Side-chain substitutions in a minibinder against a ChrR-like cupin

The site on this target, a ChrR-like cupin domain-containing protein from Campylobacterales, poses a problem of mixed chemistry. It consists largely of loops, where a tryptophan and a phenylalanine sit among histidines, glycines and charged residues. A binder has to cover nonpolar surface while finding partners for the polar groups it takes out of water.

Target sequence: MNSDYEKRALINTDKLIWEKSKYENVFKKILAIKDNQETALIKLDNSSVLNKNSLINSVEIFVLEGIYVNEYGEFEKGTYLKLSKEDEAQVSSKNTCVIFRKTNHFSNNEQVIINTQKTNWLEGQGNLEVMPLSDQTALVKWPENERFLAHKHWGGEEIFVLSGTFMDEYGAYVKNTWLRSPHLSEHFPFVKEETIIFVKTGHI

Starting design, a helical minibinder of 82 residues: MPSPYADLPPTAEGIAEVFDAIMERVEAGATVEDVRADKAVLRDLLRRAPTVDIREALFQVGLNPAASPAFVEELIDRHAER

This is the structural model for those sequences.
């Protein structure tokens, strides 16, 4: 699914149906599968447990809703985790937890845990604000009416819209839209309202 | 053999220029060996440049502003091996 990095991929994840996983009370919205790599939304309902899986050697997680629980602690909405080894998640409350998860996209031993709700924004290009999370991943805040000229994306670009509406000459991408642009793709991005995106670059 | 980019300043423009030149050669079929001297220049510029210049250069080439020098080199190598 969306395994061809030479093609643009686009999914409004709110239009997907939650699919049952093999784990009770764990659901998936699969966005991409390529080789041993997966990109998906994961919903963890009531007392669900994701057991360690020996086929997963690395994970990146962004907490979209609720509290994500693993061996490192409890992580509220807006927490980014980059872990170089198998991960175990437990949801011990009645609250639903939803995460954006990428598995097996890196092989180094880098570990990162950042609560983005408690992290300062840095100045970016133009009037953008940037919150670096890892060497490939950042949050970017686009102020109302900001726009940029087209530029090349060496190694591609993957975006998840966290708030607002991200736009380009191809369309408008509302909250919870996932898009992936090929190596060397170009577009003219802009927004009409303040917009925050999760961006990963250089893996395509 | 010496890089034609050896005298570029440690600025956003210098970093972006040598990075774009490397990647254009790699897309045209250059090997890691072919761009080794240019990669050494890029590594040195990334070591010496102010943080704001590095972030600007990475943005210009479509990379995350937090990309490490090691990741930048990995990206080059990955594309040269395609």
């Amino acid at each position: 699914m969306n395994s061809d990095y030479e093609k643009r991929a686009l999914i409004n994840t709110d239009k997907l149906i939650w699919e049952k996983s093999k784990y009770e009370n764990v659901f998936k919205k699969i966005l991409a599968i390529k080789d041993n790599q997966e990109t998906a939304l994961i919903k963890l309902d009531n007392s669900s447990v994701l057991n360690k899986n020996s086929l997963i050697n690395s994970v990146e997680i962004f907490v979209l809703e609720g509290i994500y629980v693993n061996e490192y602690g409890e992580f509220e909405k807006g927490t980014y985790l980059k872990l170089s080894k198998e991960d175990e998640a437990q949801v011990s409350s009645k609250n639903t937890c939803v995460i954006f998860r990428k598995t097996n996209h890196f092989s180094n031993n880098e570990q990162v845990i950042i609560n983005t709700q408690k992290t300062n924004w840095l100045e970016g290009q133009g009037n953008l604000e940037v919150m670096p999370l890892s060497d490939q991943t950042a949050l970017v805040k686009w102020p109302e009416n900001e726009r940029f000229l087209a530029h090349k994306h060496w190694g591609g670009e993957e975006i998840f819209v966290l708030s607002g509406t991200f736009m380009d000459e191809y369309g408008a991408y509302v909250k919870n839209t996932w898009l992936r642009s090929p190596h060397l793709s170009e577009h003219f991005p802009f927004v009409k309202e303040e917009t925050i995106i999760f961006v990963k670059t250089g893996h395509i | 053999m010496p890089s034609p980019y050896a005298d570029l300043p440690p600025t956003a423009e210098g970093i972006a220029e040598v990075f774009d030149a490397i990647m254009e050669r790699v897309e045209a079929g250059a090997t890691v060996e072919d761009v080794r001297a240019d990669k050494a220049v890029l590594r040195d510029l990334l070591r010496r440049a102010p943080t704001v210049d590095i972030r600007e250069a990475l943005f210009q080439v479509g990379l995350n502003p937090a990309a490490s020098p090691a990741f930048v080199e990995e990206l080059i190598d990955r594309h040269a091996e395609r």

All structures and outcomes here come from computation, and none has been tested by experiment.

In the starting model, binder F19, D20, M23, E24 and E27 on helix 1 gather around target W154, joined by V61 on helix 3 and L75 on helix 4. Binder F59 lies against target Q125, L128 and F148. The binder loop between helices 3 and 4 runs along target D135, Q136 and T137. Each mutant is built on the incumbent, the best design so far, and compared with it. Substitutions are always in the binder.

The mutant combining P65->A and L75->D is expected to be a weaker binder. In the incumbent, loop residue P65 touches target V130, and L75 lies against target W154 and G202. The mutant cannot be placed reliably on the target, so its contacts are unknown. A carboxylate beside an indole ring could be costly to desolvate, and losing proline could loosen the loop, but the two effects cannot be separated. Both substitutions are dropped.

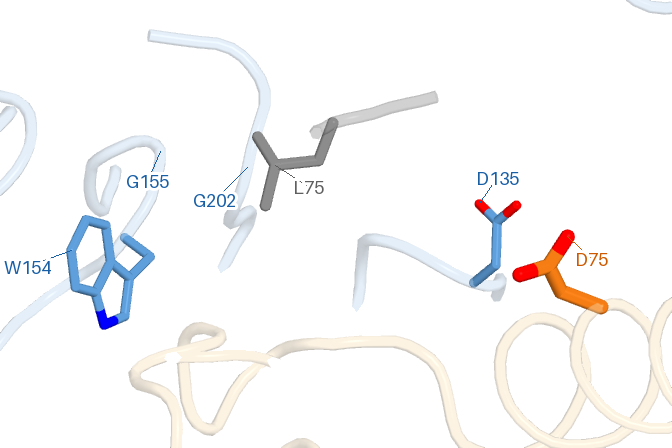
L75->D near target D135, W154, G155 and G202, with the mutant overlaid on the earlier design's pose, the old side chain in gray, the new one in orange and target residues in blue. These views use one predicted model apiece and draw its polar contacts as dashes; the text follows the consensus of the predictions, so the two can differ.

F71->Y, on helix 4, is predicted to be neutral. The phenylalanine rests on target Q136 and G202. Tyrosine rests on D135 and Q136 and hydrogen bonds to Q136 and the G202 backbone, while binder N64 and S68 gain hydrogen bonds to D135. These bonds may only repay the cost of taking polar groups out of water. The incumbent stays.

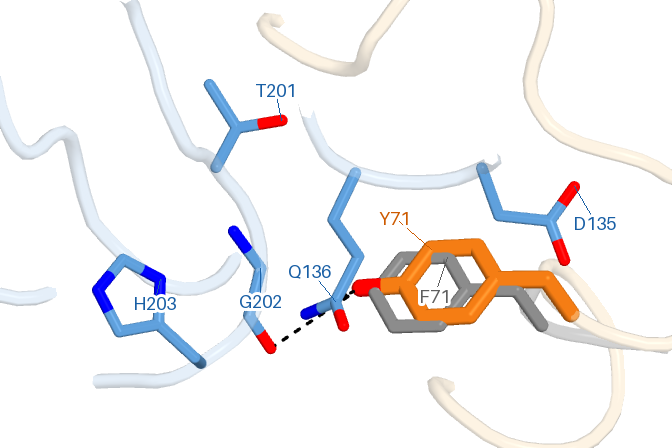
F71->Y with target D135, Q136, T201, G202 and H203.

G62->N together with R82->Y is predicted to be deleterious. Loop residue G62 skims the target from H151 to W154, and the terminal R82 hydrogen bonds to the backbone of target I204. No dependable complex emerges for the mutant. There may be little room for a side chain at 62, though the change at 82 could equally be responsible. Neither is kept.

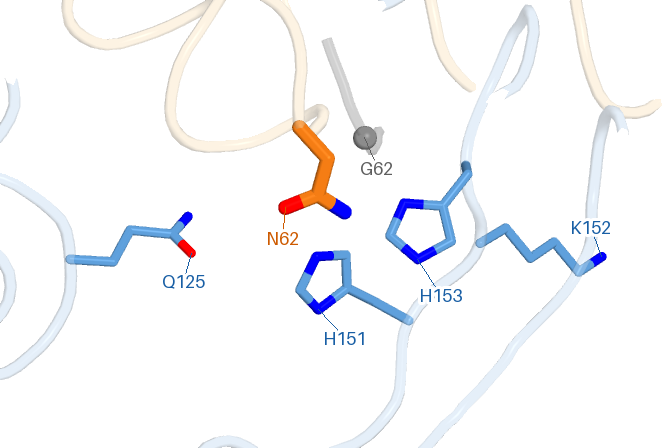
G62->N with target Q125, H151, K152 and H153.

L63->A is expected to give a weaker binder. This loop leucine only grazes target W154, T201 and G202, yet trimming it leaves the binding mode uncertain. Such light contact does not explain the loss; perhaps the leucine supports the shape of the binder's loop. L63 stays.

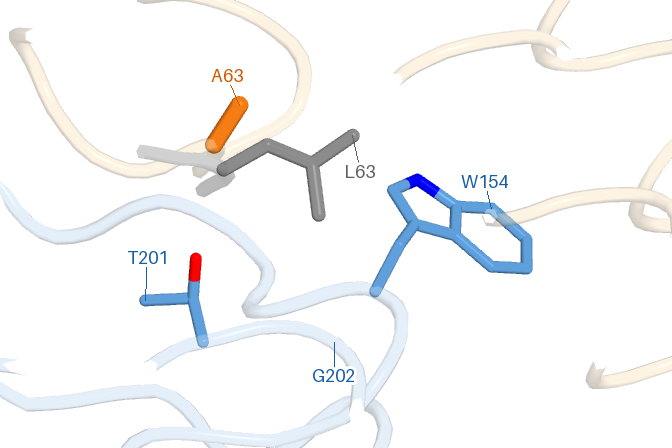
L63->A with target W154, T201 and G202.

With E24->Q and V61->T, the prediction is a weaker binder. E24 forms a salt bridge with target K152 and touches W154, while V61 both lies against W154 and shares a backbone hydrogen bond with it. The mutant has no trustworthy placement. Glutamine removes the charge and threonine puts a hydroxyl where a methyl was, so either could be at fault. The pair is discarded.

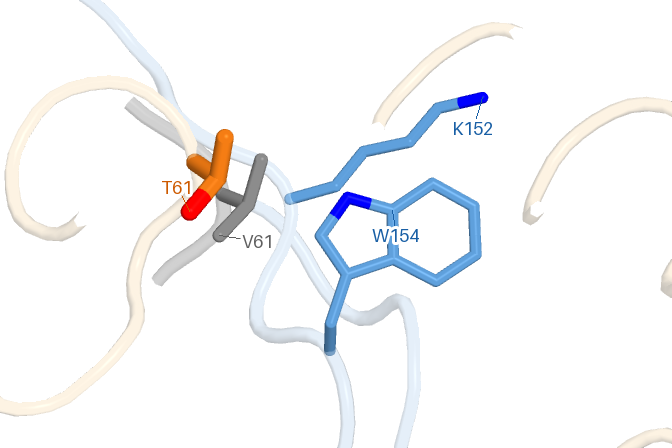
V61->T with target K152 and W154.

M23->F is predicted to make no appreciable difference. The methionine on helix 1 contacts target W154. Phenylalanine keeps that contact and reaches H183, but binder E24 loses touch with W154. This looks like an even trade at a position that accepts either hydrophobic side chain. The incumbent keeps M23.

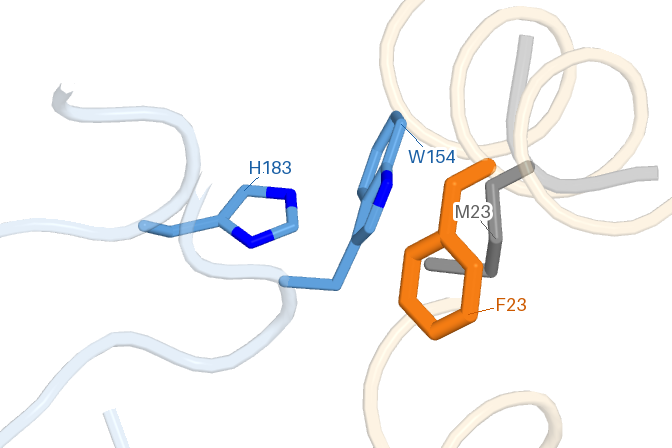
M23->F with target W154 and H183.

For Q60->D, on helix 3, the predicted effect is neutral. Both side chains are only marginally in touch with target H151 and K152, and the new carboxylate makes no salt bridge to the lysine. The backbone of binder S68 gains a hydrogen bond to target D135, to no evident benefit. The substitution is not carried forward.

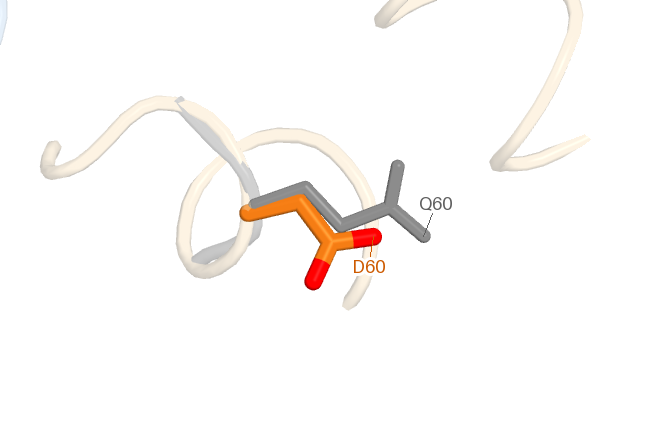
Q60->D, with no target residue near enough to be drawn.

The L75->F mutant is expected to be a much stronger binder. Leucine contacts target W154 and G202, and phenylalanine holds both while extending over G155. Glycines leave the backbone exposed, and a flat ring plausibly covers that surface beside the tryptophan better than a branched chain does.

The surroundings shift too. Binder G62 gains a backbone hydrogen bond with target K152, and N64 and S68 gain bonds to D135. Binder E27 loses contact with target L184, and F71 and R78 let go of G202. Since the D135 bonds also appear in neutral mutants, they are unlikely to explain the gain alone. This mutant becomes the incumbent.

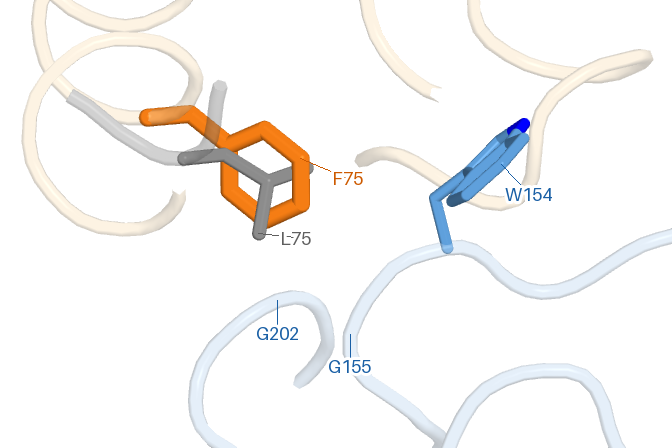
L75->F with target W154, G155 and G202.

F59->D with Q60->N is predicted to be deleterious. In the new incumbent, F59 lies against target Q125, F148 and H151, and Q60 is at the fringe. Both new side chains hydrogen bond to Q125, and binder R55 reaches target L122, but the contacts with F148 and H151 disappear. The polar bonds seem a poor replacement for ring packing, although the two substitutions are not separated here. Neither is retained.

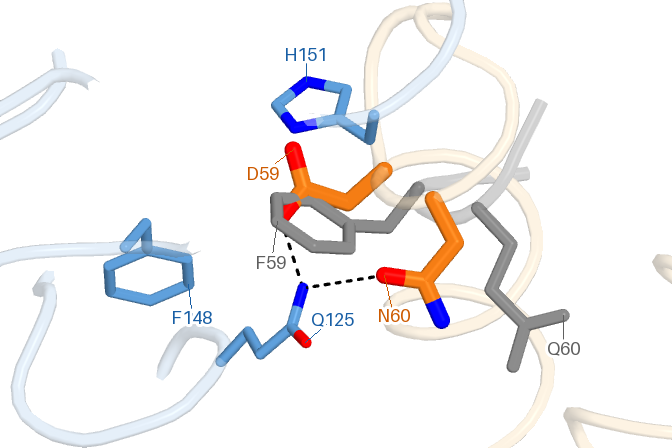
F59->D and Q60->N with target Q125, F148 and H151.

Pairing F59->R with Q60->N is expected to produce a much weaker binder. The phenylalanine again leaves its place on target Q125, F148 and H151, and this time the model settles on no convincing arrangement. Arginine has the bulk, but its charged, flexible chain is probably a poor stand-in for a nonpolar ring. The incumbent is unchanged.

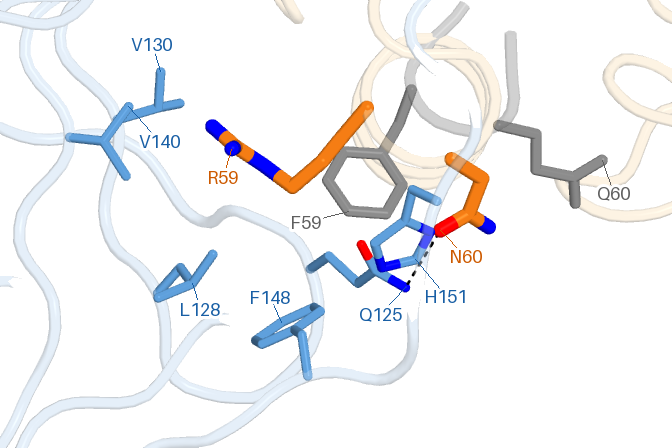
F59->R and Q60->N with target Q125, L128, V130, V140, F148 and H151.

R55->Q, on helix 3, is predicted to be beneficial. Arginine and glutamine alike only brush target Q125, and no contact changes elsewhere, so the contacts do not account for the improvement. The mutant takes over as the incumbent.

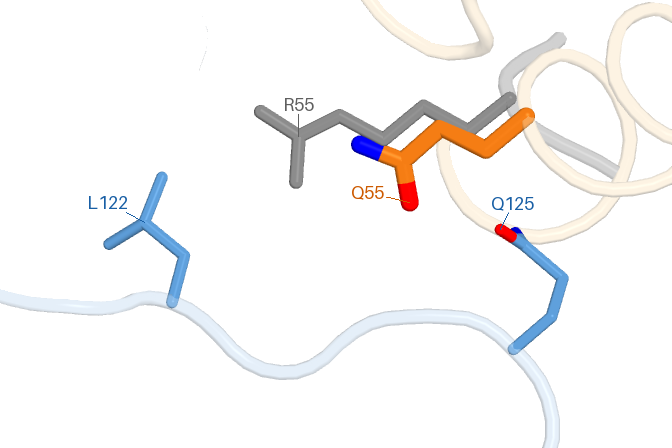
R55->Q with target L122 and Q125.

F59->N is predicted to be strongly deleterious. Phenylalanine contacts target Q125, F148 and H151, and its backbone hydrogen bonds to H151. Asparagine keeps only the Q125 contact. Binder G62 loses its backbone bond with target K152, S68 loses a bond to D135, and the salt bridge to K152 passes from binder D20 to E24. This single substitution isolates position 59 and suggests, in line with the aspartate and arginine mutants, that the nonpolar ring anchors this part of the interface. F59 stays.

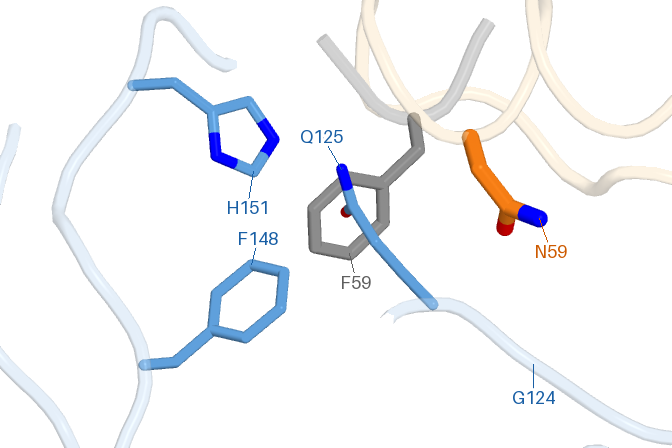
F59->N with target G124, Q125, F148 and H151.

A much weaker binder is expected from L58->P. The leucine makes no persistent contact with the target, yet the mutant cannot be positioned with any certainty. Proline lacks the amide hydrogen that a helix needs, so it probably distorts helix 3 right beside F59. The substitution is dropped.

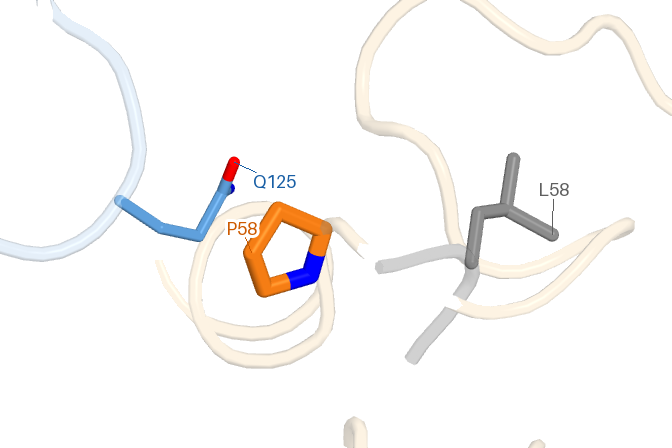
L58->P near target Q125, with the mutant overlaid on the earlier design's pose.

P65->Y is predicted to be highly deleterious. In this incumbent the loop proline has no lasting target contact. Tyrosine reaches target V130 and V199, while binder S68 loses a hydrogen bond to D135. The proline may matter for holding the loop in shape, which would also fit the earlier mutant carrying alanine here. New hydrophobic contact does not compensate, and P65 remains.

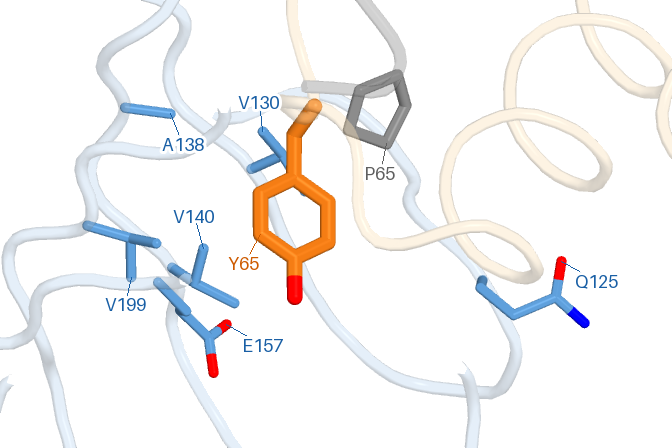
P65->Y with target Q125, V130, A138, V140, E157 and V199.

The mutant with F71->Y and H79->M, both on helix 4, is expected to be a stronger binder. Tyrosine keeps the phenylalanine's contacts with target D135 and Q136 and adds a hydrogen bond to Q136. Methionine lies against target H183, as the histidine did. Binder A67 now touches D135 and R78 regains its bond to the G202 backbone, while D20 loses its salt bridge with K152. F71->Y was neutral alone, but in a different background, so neither substitution can claim the credit. Both enter the incumbent.

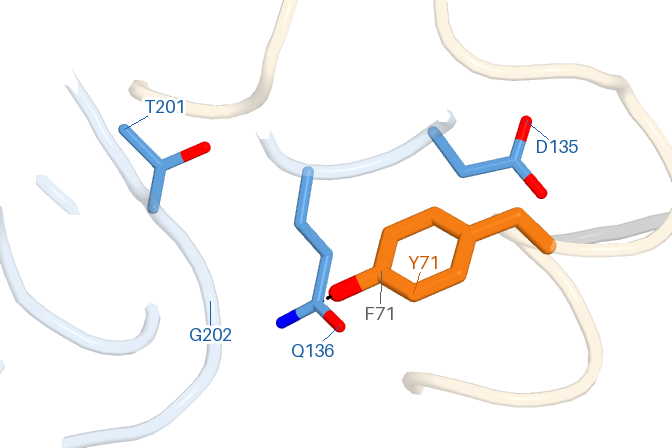
F71->Y with target D135, Q136, T201 and G202.

D20->Y is expected to make a far weaker binder. The aspartate on helix 1 hydrogen bonds to target W154, whereas tyrosine merely leans on it. Binder F19 and E24 lose contact with W154, and E27 gives up its hydrogen bond to H183 while gaining a salt bridge with K152. Binder F59 picks up target L128 and V130. The bulky ring seems to disturb the fit of helix 1 around the tryptophan, and D20 is retained.

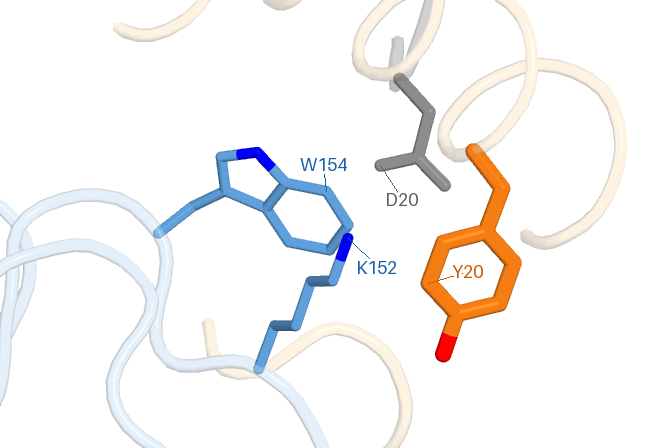
D20->Y with target K152 and W154.

A66->G comes out as neutral in the prediction. The loop alanine touches target P132, while glycine gives that up and only skirts D135. The methyl contact apparently contributes little, and the incumbent stands.

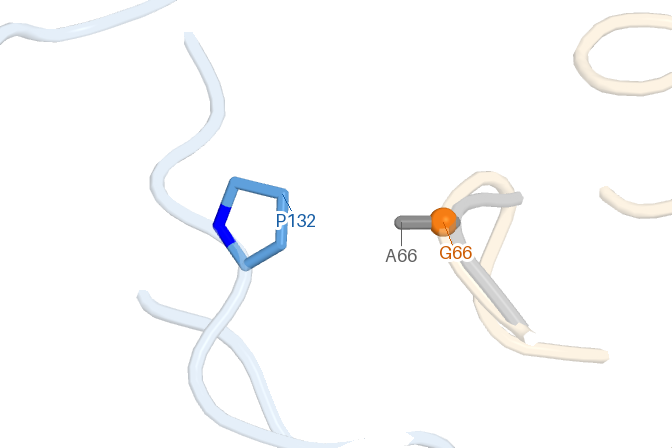
A66->G with target P132.

The best design overall carries R55->Q, F71->Y, L75->F and H79->M. It is expected to be a much stronger binder than the start, and its interface is modelled with confidence.

Final sequence: MPSPYADLPPTAEGIAEVFDAIMERVEAGATVEDVRADKAVLRDLLRRAPTVDIQEALFQVGLNPAASPAYVEEFIDRMAER

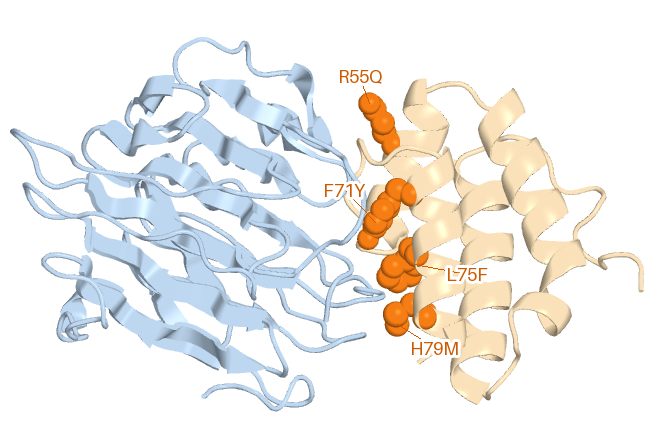
The whole final complex, with the target in pale blue, the binder in pale orange and the side chains that differ from the start as orange spheres.

The predictions favor a binder that surrounds target W154 and places aromatic rings at two positions. Phenylalanine at binder 75 covers target W154, G155 and G202 and brings the largest predicted gain, while phenylalanine at 59 lies on target Q125, F148 and H151. Around the tryptophan, the favored design has a small hydrogen-bonding aspartate at 20, methionine or phenylalanine at 23, and backbone bonds from V61 and G62 to target W154 and K152.

Along target D135 and Q136, the favored design offers polar partners in binder N64, S68 and Y71, with Y71 supported only in company with M79, which lies on target H183. Glutamine is preferred to arginine at 55, for reasons the contacts do not show, while 60 and 66 tolerate the small changes tried.

The predictions argue against polar or charged residues at 59, a bulky ring at 20, proline at 58, and replacing L63 or P65, even though those last three positions have little direct contact with the target. Aspartate at 75 and the changes at 24, 61, 62 and 82 are disfavored only as members of pairs. Extra contacts are no guarantee of better predicted binding, least of all when they disturb the fit around W154 or the shape of the binder's loop.